# Antibody Fv replacements against a ParE-like toxin domain-containing protein

Target, a ParE-like toxin domain-containing protein: MKLVAIDRNLKAQKNAQDRIIKKGKELLKAFLRKEVYPKKLRDGYGYKMDINLDWRLFSEDLKVWLIVEHHAYNKLCGVKGTHK

Starting Fv (heavy chain H: and light chain L:, each numbered sequentially): VH: QVQLVQSGAEVKKPGASVKVSCKASGYTFTNYFLSWVRQAPGQGIEWMGWILINIDKANYAQKVQGRVTMTTDRSTSTAYMDLRSLRSDDTAVYYCARYGGPRNYHSSSYDYMEVWGQGTTVTVSS VL: DVVMTQSPLSLPVTLGQPASISCRSSQSLLLLDDDSFLNWFQQRPGQSPRRLIYKVSNRDSGVPDRFSGSGSGTDFTLKISRVEAEDVGFYYCMQNLVYPETFGGGTKVEIK

Backbone model:
Amino acid sequence: MKLVAIDRNLKAQKNAQDRIIKKGKELLKAFLRKEVYPKKLRDGYGYKMDINLDWRLFSEDLKVWLIVEHHAYNKLCGVKGTHK
Amino acid sequence: QVQLVQSGAEVKKPGASVKVSCKASGYTFTNYFLSWVRQAPGQGIEWMGWILINIDKANYAQKVQGRVTMTTDRSTSTAYMDLRSLRSDDTAVYYCARYGGPRNYHSSSYDYMEVWGQGTTVTVSS
Amino acid sequence: DVVMTQSPLSLPVTLGQPASISCRSSQSLLLLDDDSFLNWFQQRPGQSPRRLIYKVSNRDSGVPDRFSGSGSGTDFTLKISRVEAEDVGFYYCMQNLVYPETFGGGTKVEIK
């Protein structure tokens, strides 16, 4: 999976549309202000917030966030607890 | 009315533990972050940690990492901060605070009002 | 951790006169073209802290309009246009962009 930097502590899949990136930015800022809260993923894979049906904000540590497609975090969590 | 009511003052000896409670009312307890801060006599405000109640995830300040545990009891809408191996420099007023959050996700009207408990004085002395 | 530096540490003012408190962060609070991660708290003598200003310039509920906030990036200011006796106490800036949240060292406002 190819990721591009959007800003400090935010990356996105290269194929994410500008509309999705914009929504992801707003959602991340709301989380940082503690206005929204994430869901915990099973098996210690990390945390998510829904951008829409197909896209997520994903994080292993609640610090670095990825804009990824809904099914992509299985690939991101190949080693439990490892962050890249 | 949104309230956070804390447990009463504590006097402890070095090496002991203290558990401060923070009972929430007037809102949905699990929908917010809850923060713990402290203020030593004559000093500024020091962040100790926060808990994401819905996922039971806590994050602690490095200074107290390993000595602090933050938990909740959803059935009583009560948060707890347990600080172990107390030292004299843990003498402080301890506060819980609720961060603002959405009242209605589908509107631009968010509840940005932050709510604080009344404080719990913990004195650590020989 | 982000260090928040306030100036002045002590601010004696005459009733009815303006007061200004500066806050500087050790790194930019700008993220995604947004610097709404700076907050101001008031602590009156013997009371819990309370938030006055959130998102740099927004007054919290019940905060008089004599309080205003401004700034961006690393430099932020709280102003009281006309100090009243009830404004005595400590004022703290706080950033909530970079984990963990950090507070400034505080500014004591007192009537001279």

All structures and binding outcomes reported here were computed rather than measured.

## H:p.Pro102Gly

Versus the starting design, H:p.Pro102Gly was predicted to bind better, and it became the incumbent. The CDR-H3 proline had only grazed target Glu35, and glycine made similarly faint contact with Glu35 and Tyr37. The adjacent H:Arg103, however, gained a backbone-to-backbone hydrogen bond with target Tyr37, while L:Gln27 and L:Ser28 lost their bonds to target Arg8. Removing the rigid proline ring may have let the loop settle against the target.

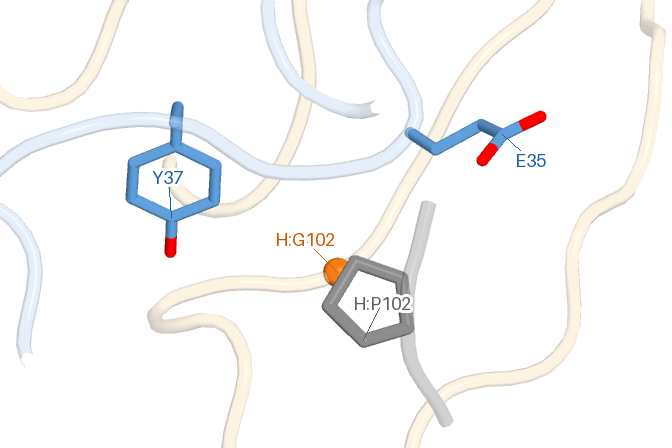
H:p.Pro102Gly near target Glu35 and Tyr37, with the old binder overlaid on the new pose (old side chain gray, new one orange, target residues blue). In every panel, a dashed line is a polar contact in that particular model; the text follows the consensus of the predictions, so the two can differ.

## L:p.Phe37Met

Due to L:p.Phe37Met, the modelled interaction was severely undermined. The CDR-L1 phenylalanine had rested against target Lys29 and Arg33, whereas the mutant could not be placed reliably. A flat ring may support those long side chains better than a flexible methionine does. L:Phe37 was retained.

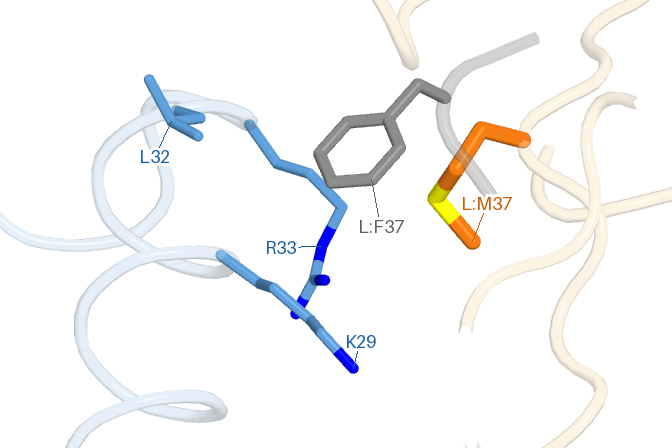
L:p.Phe37Met with target Lys29, Leu32 and Arg33.

## H:p.Gly101Glu

On a first computed assessment, H:p.Gly101Glu seemed to hurt binding, and it was dropped. Glycine had lain at the edge of target Lys34 and Glu35; glutamate pressed against Arg33 and Glu35. CDR-L1 gained contacts, but the H:Arg103 bond to target Tyr37 and the packing of H:Trp50 on target Lys34 disappeared. Added bulk and an acid beside target Glu35 plausibly outweighed the gains.

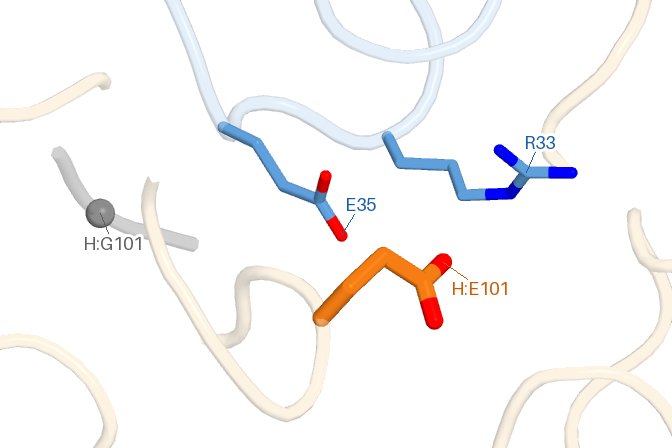
H:p.Gly101Glu with target Arg33 and Glu35, the old binder overlaid on the new pose.

## H:p.Asn104Phe

H:p.Asn104Phe probably left the Fv binding less tightly, according to the prediction. Asparagine had contacted target Lys39, while phenylalanine met Leu27 instead. Despite this hydrophobic pairing, H:Arg103 lost its bond to target Tyr37 and L:Asn96 left target Arg33, suggesting an unfavorable rearrangement around CDR-H3. The incumbent stood.

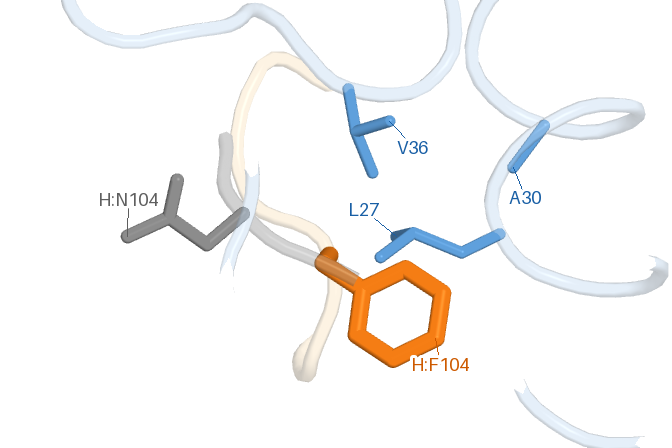
H:p.Asn104Phe with target Leu27, Ala30 and Val36, the old binder overlaid on the new pose.

## L:p.Phe37Tyr

Versus the incumbent, L:p.Phe37Tyr was predicted to bind worse and was rejected. No dependable pose showed whether tyrosine kept the contacts with target Lys29 and Arg33. Aromatic character alone was evidently insufficient, perhaps because the added hydroxyl lacked room or a partner.

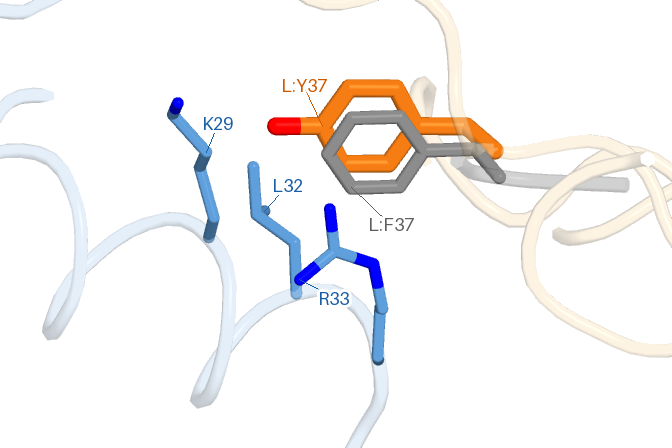
L:p.Phe37Tyr with target Lys29, Leu32 and Arg33.

## H:p.Leu52Lys

With H:p.Leu52Lys, the computed interaction was greatly weakened. The CDR-H2 leucine had packed against target Tyr37 and Pro38, and the mutant's placement was uncertain. Burying a charge against these rings would likely be costly, particularly on a lysine-rich target surface. Leucine stayed.

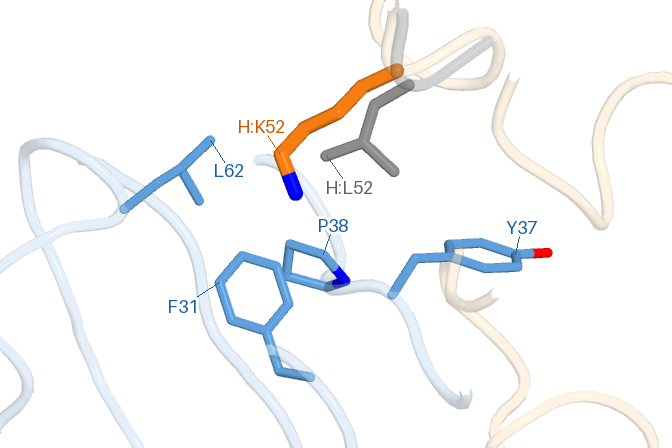
H:p.Leu52Lys overlaid on the earlier pose, with target Phe31, Tyr37, Pro38 and Leu62.

## H:p.Asn31Asp/H:p.Tyr112Leu/L:p.Leu31Tyr

At first pass, H:p.Asn31Asp/H:p.Tyr112Leu/L:p.Leu31Tyr seemed to help predicted binding greatly, and all three replacements entered the incumbent. The heavy-chain positions kept their roles: H:Asp31 still hydrogen-bonded to target Tyr37, and H:Leu112 still lay against target Glu35.

The light chain changed more. L:Leu31 had only brushed the target, whereas L:Tyr31 packed against target Asp7, Arg8, Leu28 and Leu32 and hydrogen-bonded to the Arg8 backbone. Its neighbors L:Leu30 and L:Leu32 gained backbone hydrogen bonds to target Arg8 and Asp7, respectively, although H:Arg103 lost its bond to target Tyr37. Tyrosine appeared suited to bridging the target's helical leucines and polar loop, but this mutant alone could not apportion the credit.

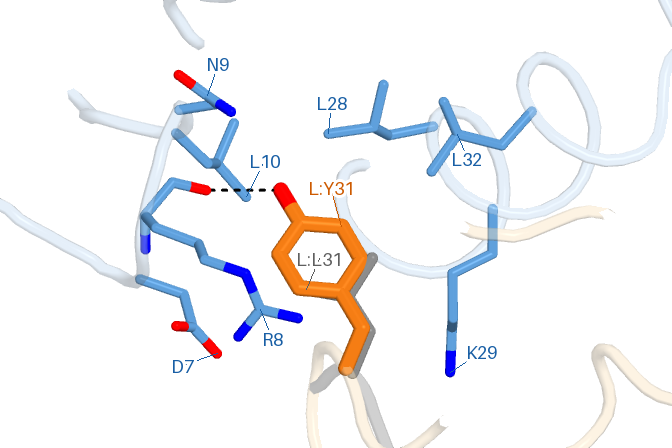
L:p.Leu31Tyr with target Asp7, Arg8, Leu28 and Leu32 and their neighbors.

## H:p.Ile55Met/H:p.Gly100Ile/L:p.Tyr31Gly

H:p.Ile55Met/H:p.Gly100Ile/L:p.Tyr31Gly was expected to leave the Fv binding far less tightly, and it was discarded. In the incumbent, H:Ile55 contacted target Lys40 and Tyr47, and H:Gly100 skimmed target Lys34. The mutant gave no trustworthy pose. Removal of the L:Tyr31 ring was a plausible cause, though either heavy-chain replacement could have contributed.

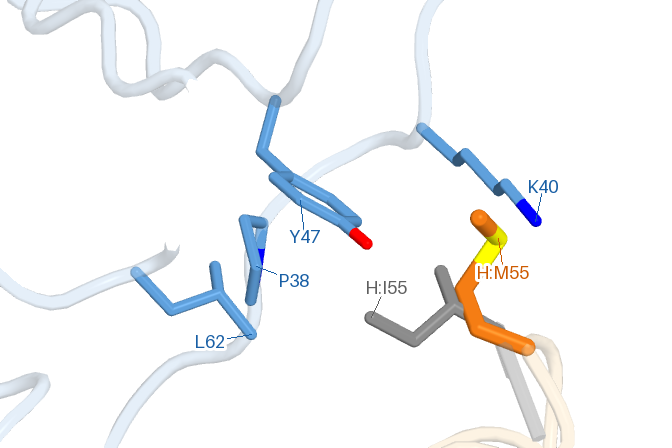
H:p.Ile55Met overlaid on the earlier pose, with target Pro38, Lys40, Tyr47 and Leu62.

## H:p.His106Tyr

Versus the incumbent, H:p.His106Tyr was predicted to bind about equally well and was not adopted. Histidine had scarcely reached target Asp50 and Ile51, while tyrosine settled on Ala30. H:Arg103 regained its bond to target Tyr37 as H:Asp31 lost its own, so the changes may have offset each other.

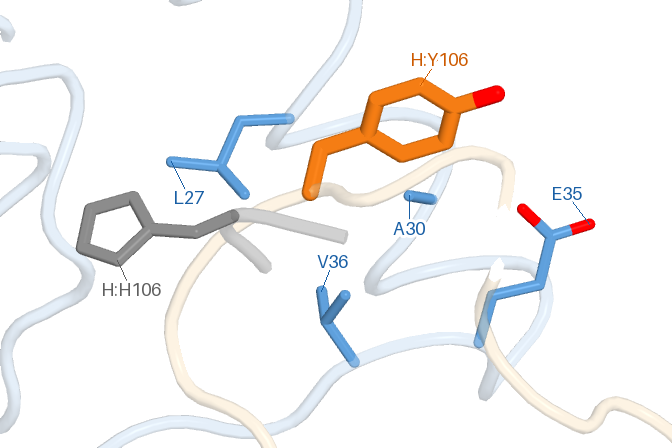
H:p.His106Tyr with target Leu27, Ala30, Glu35 and Val36, the old binder overlaid on the new pose.

## H:p.Phe33Trp/L:p.Leu30Asp/L:p.Tyr31Gly

Due to H:p.Phe33Trp/L:p.Leu30Asp/L:p.Tyr31Gly, the modelled interaction was strongly undermined, and the incumbent remained. H:Trp33 preserved the packing against target Phe31, Lys34 and Tyr37 and added a hydrogen bond to the Val36 backbone. L:Asp30 kept the backbone bond to target Arg8. L:Gly31, by contrast, retained only a faint contact with target Asp7, and L:Leu32 lost its contact with target Leu10 and its backbone bond to Lys29. These losses again pointed to the missing tyrosine, without isolating it.

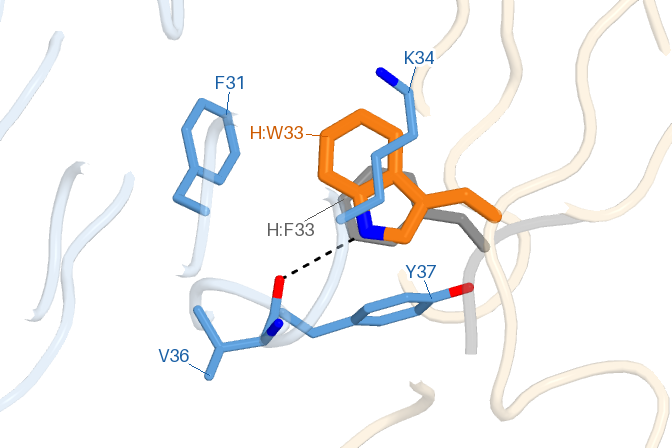
H:p.Phe33Trp with target Phe31, Lys34, Val36 and Tyr37.

## L:p.Leu32His

In the computed comparison, L:p.Leu32His seemed to hurt binding badly. Leucine had nestled among target Asp7, Leu10, Lys25, Leu28 and Lys29. Histidine hydrogen-bonded to Asp7 and still touched Lys25, but no longer packed against the rest, and L:Leu30 and L:Tyr31 lost their bonds to target Arg8. A polar ring was apparently a poor match for this partly hydrophobic recess. Leucine was kept.

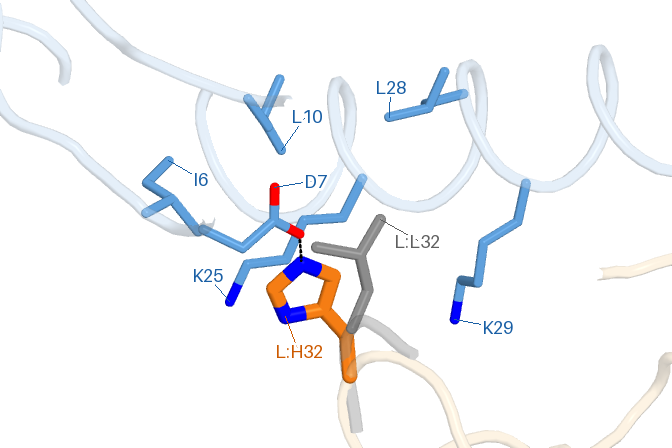
L:p.Leu32His with target Ile6, Asp7, Leu10, Lys25, Leu28 and Lys29.

## H:p.Tyr99Ile

H:p.Tyr99Ile probably left the Fv binding about as tightly in the model. Both side chains made only marginal contact with target Lys34, suggesting that this CDR-H3 ring contributed little. The incumbent was unchanged.

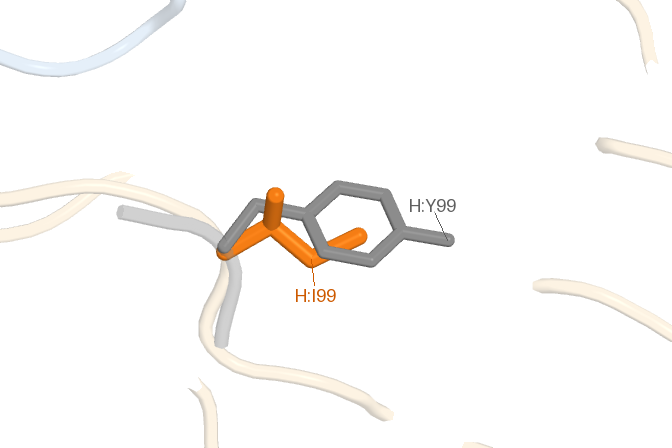
H:p.Tyr99Ile, with no target residue near enough to be drawn.

## L:p.Tyr31Ile

Versus the incumbent, L:p.Tyr31Ile was predicted to bind far worse and was rejected. Isoleucine merely grazed target Asp7, giving up the packing against Arg8, Leu28 and Leu32 and the bond to the Arg8 backbone. L:Leu32 also slipped off target Leu10. This single replacement isolated the importance of L:Tyr31 and suggested that hydrophobicity could not substitute for its reach and hydroxyl.

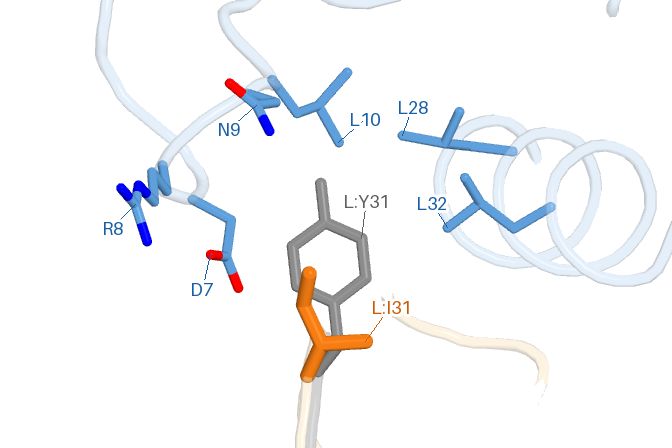
L:p.Tyr31Ile with target Asp7, Arg8, Asn9, Leu10, Leu28 and Leu32.

## L:p.Tyr31Asp

Owing to L:p.Tyr31Asp, the predicted interaction was sharply weakened, and tyrosine again stayed. The mutant could not be positioned with confidence. A short, charged side chain would presumably fail to cover target Leu28 and Leu32 and might be repelled by target Asp7.

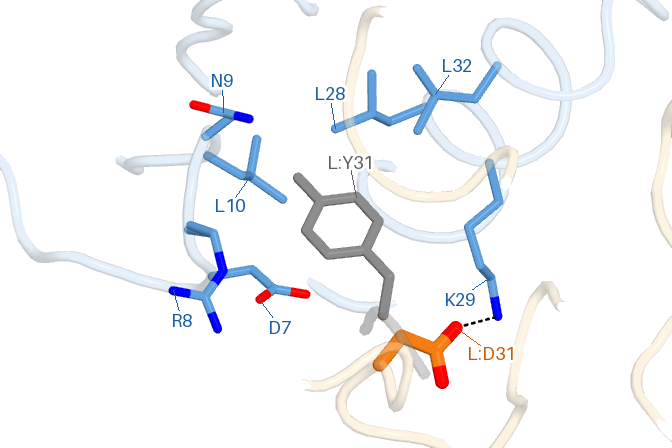
L:p.Tyr31Asp with target Asp7, Arg8, Leu28 and Leu32 and their neighbors.

## H:p.Asp31Tyr

On computed evidence, H:p.Asp31Tyr seemed neutral for binding and was not carried forward. The CDR-H1 aspartate had packed against and hydrogen-bonded to target Tyr37, which tyrosine hardly reached. That bond therefore appeared dispensable.

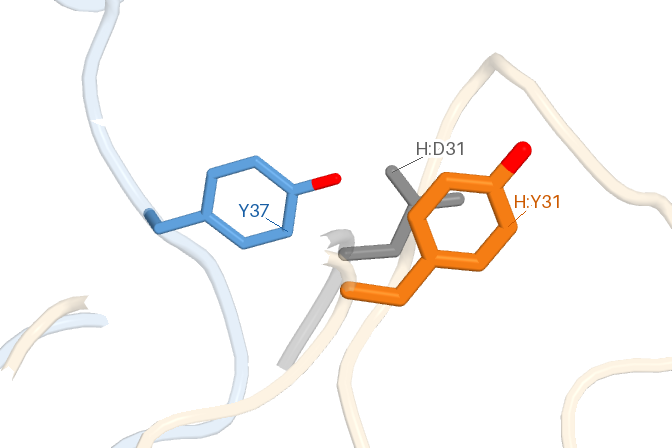
H:p.Asp31Tyr with target Tyr37.

## H:p.Leu112Tyr

H:p.Leu112Tyr, a reversion to the starting residue, was expected to leave binding about as tight. Either side chain rested on target Glu35, and the incumbent kept leucine. Together with the tolerance at H:Asp31, this implied that L:p.Leu31Tyr had supplied most of the earlier triple mutant's gain.

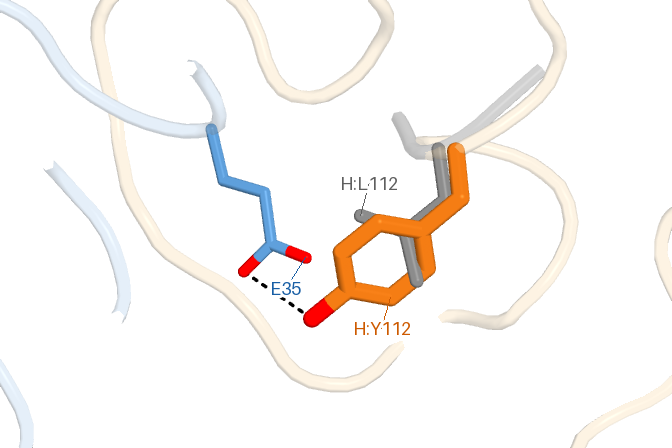
H:p.Leu112Tyr with target Glu35.

## H:p.Asn54Ile/L:p.Tyr99Asp

Versus the incumbent, H:p.Asn54Ile/L:p.Tyr99Asp was predicted to bind better, and both replacements were kept. H:Ile54 maintained the packing against target Tyr37 but gave up asparagine's hydrogen bond to the Pro38 backbone. In CDR-L3, L:Tyr99 had lacked any persistent target contact, whereas L:Asp99 formed a salt bridge with target Lys34. Elsewhere, L:Lys55 lost its salt bridge to target Glu35. The new charge pair, a more hydrophobic neighbor for target Tyr37, or both could explain the gain, since neither replacement was tested alone.

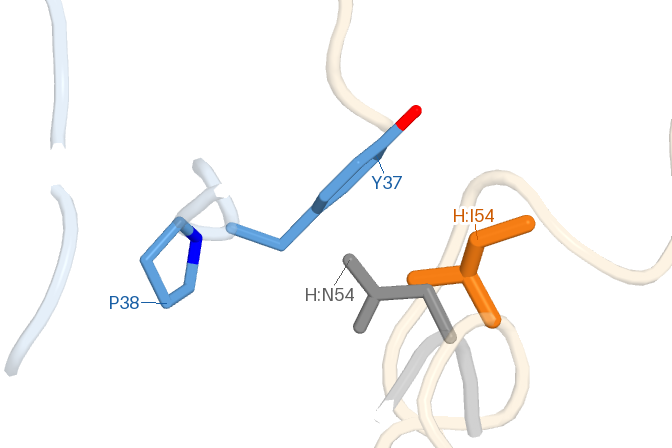
H:p.Asn54Ile with target Tyr37 and Pro38.

## H:p.Asn31Asp/H:p.Asn54Ile/H:p.Pro102Gly/H:p.Tyr112Leu/L:p.Leu31Tyr/L:p.Tyr99Asp

The best design overall combined these six replacements. It was predicted to bind far better than the starting Fv, and its interface was modelled with confidence.

Final Fv: VH: QVQLVQSGAEVKKPGASVKVSCKASGYTFTDYFLSWVRQAPGQGIEWMGWILIIIDKANYAQKVQGRVTMTTDRSTSTAYMDLRSLRSDDTAVYYCARYGGGRNYHSSSYDLMEVWGQGTTVTVSS VL: DVVMTQSPLSLPVTLGQPASISCRSSQSLLYLDDDSFLNWFQQRPGQSPRRLIYKVSNRDSGVPDRFSGSGSGTDFTLKISRVEAEDVGFYYCMQNLVDPETFGGGTKVEIK

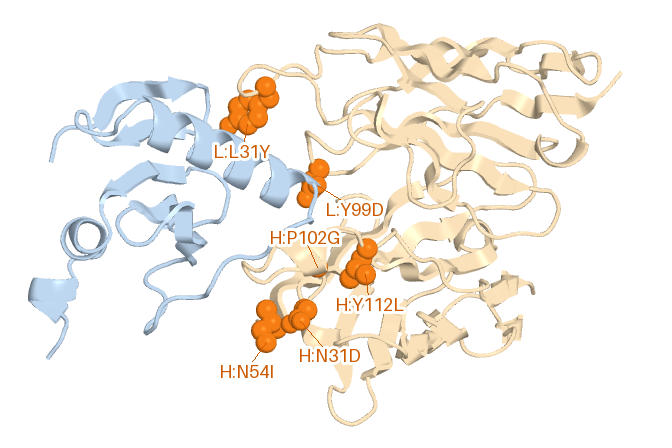
The whole final complex, with the target pale blue, the binder pale orange and the side chains that differ from the start as orange spheres.

## What the predictions favored against this target

The clearest preferences lay in CDR-L1. The predictions favored L:Tyr31, spanning target Asp7, Arg8 and Leu32; L:Leu32, reaching target Leu10 and Leu28; and L:Phe37, lying against target Lys29, Leu32 and Arg33. Every replacement of these residues lowered predicted binding.

The heavy chain supplied a largely nonpolar surface, with H:Phe33, H:Leu52 and H:Ile54 around target Tyr37 and H:Ile55 against target Lys40 and Tyr47. In CDR-H3, the flexible H:Gly102 was preferred to proline and, in the final model, formed a backbone hydrogen bond with target Glu35. Acidic residues met the target's lysines, L:Asp33 pairing with Lys25, L:Asp34 with Lys29, and L:Asp99 and L:Glu101 with Lys34, although none of these pairs was tested in isolation.

The predictions disfavored smaller side chains in place of L:Tyr31, histidine for L:Leu32, methionine or tyrosine for L:Phe37, and a positive charge in place of H:Leu52. They also disfavored glutamate for H:Gly101 and phenylalanine for H:Asn104, whose new contacts came with losses elsewhere. Heavy-chain positions 31, 99, 106 and 112 tolerated the alternatives tried, with little change in predicted binding.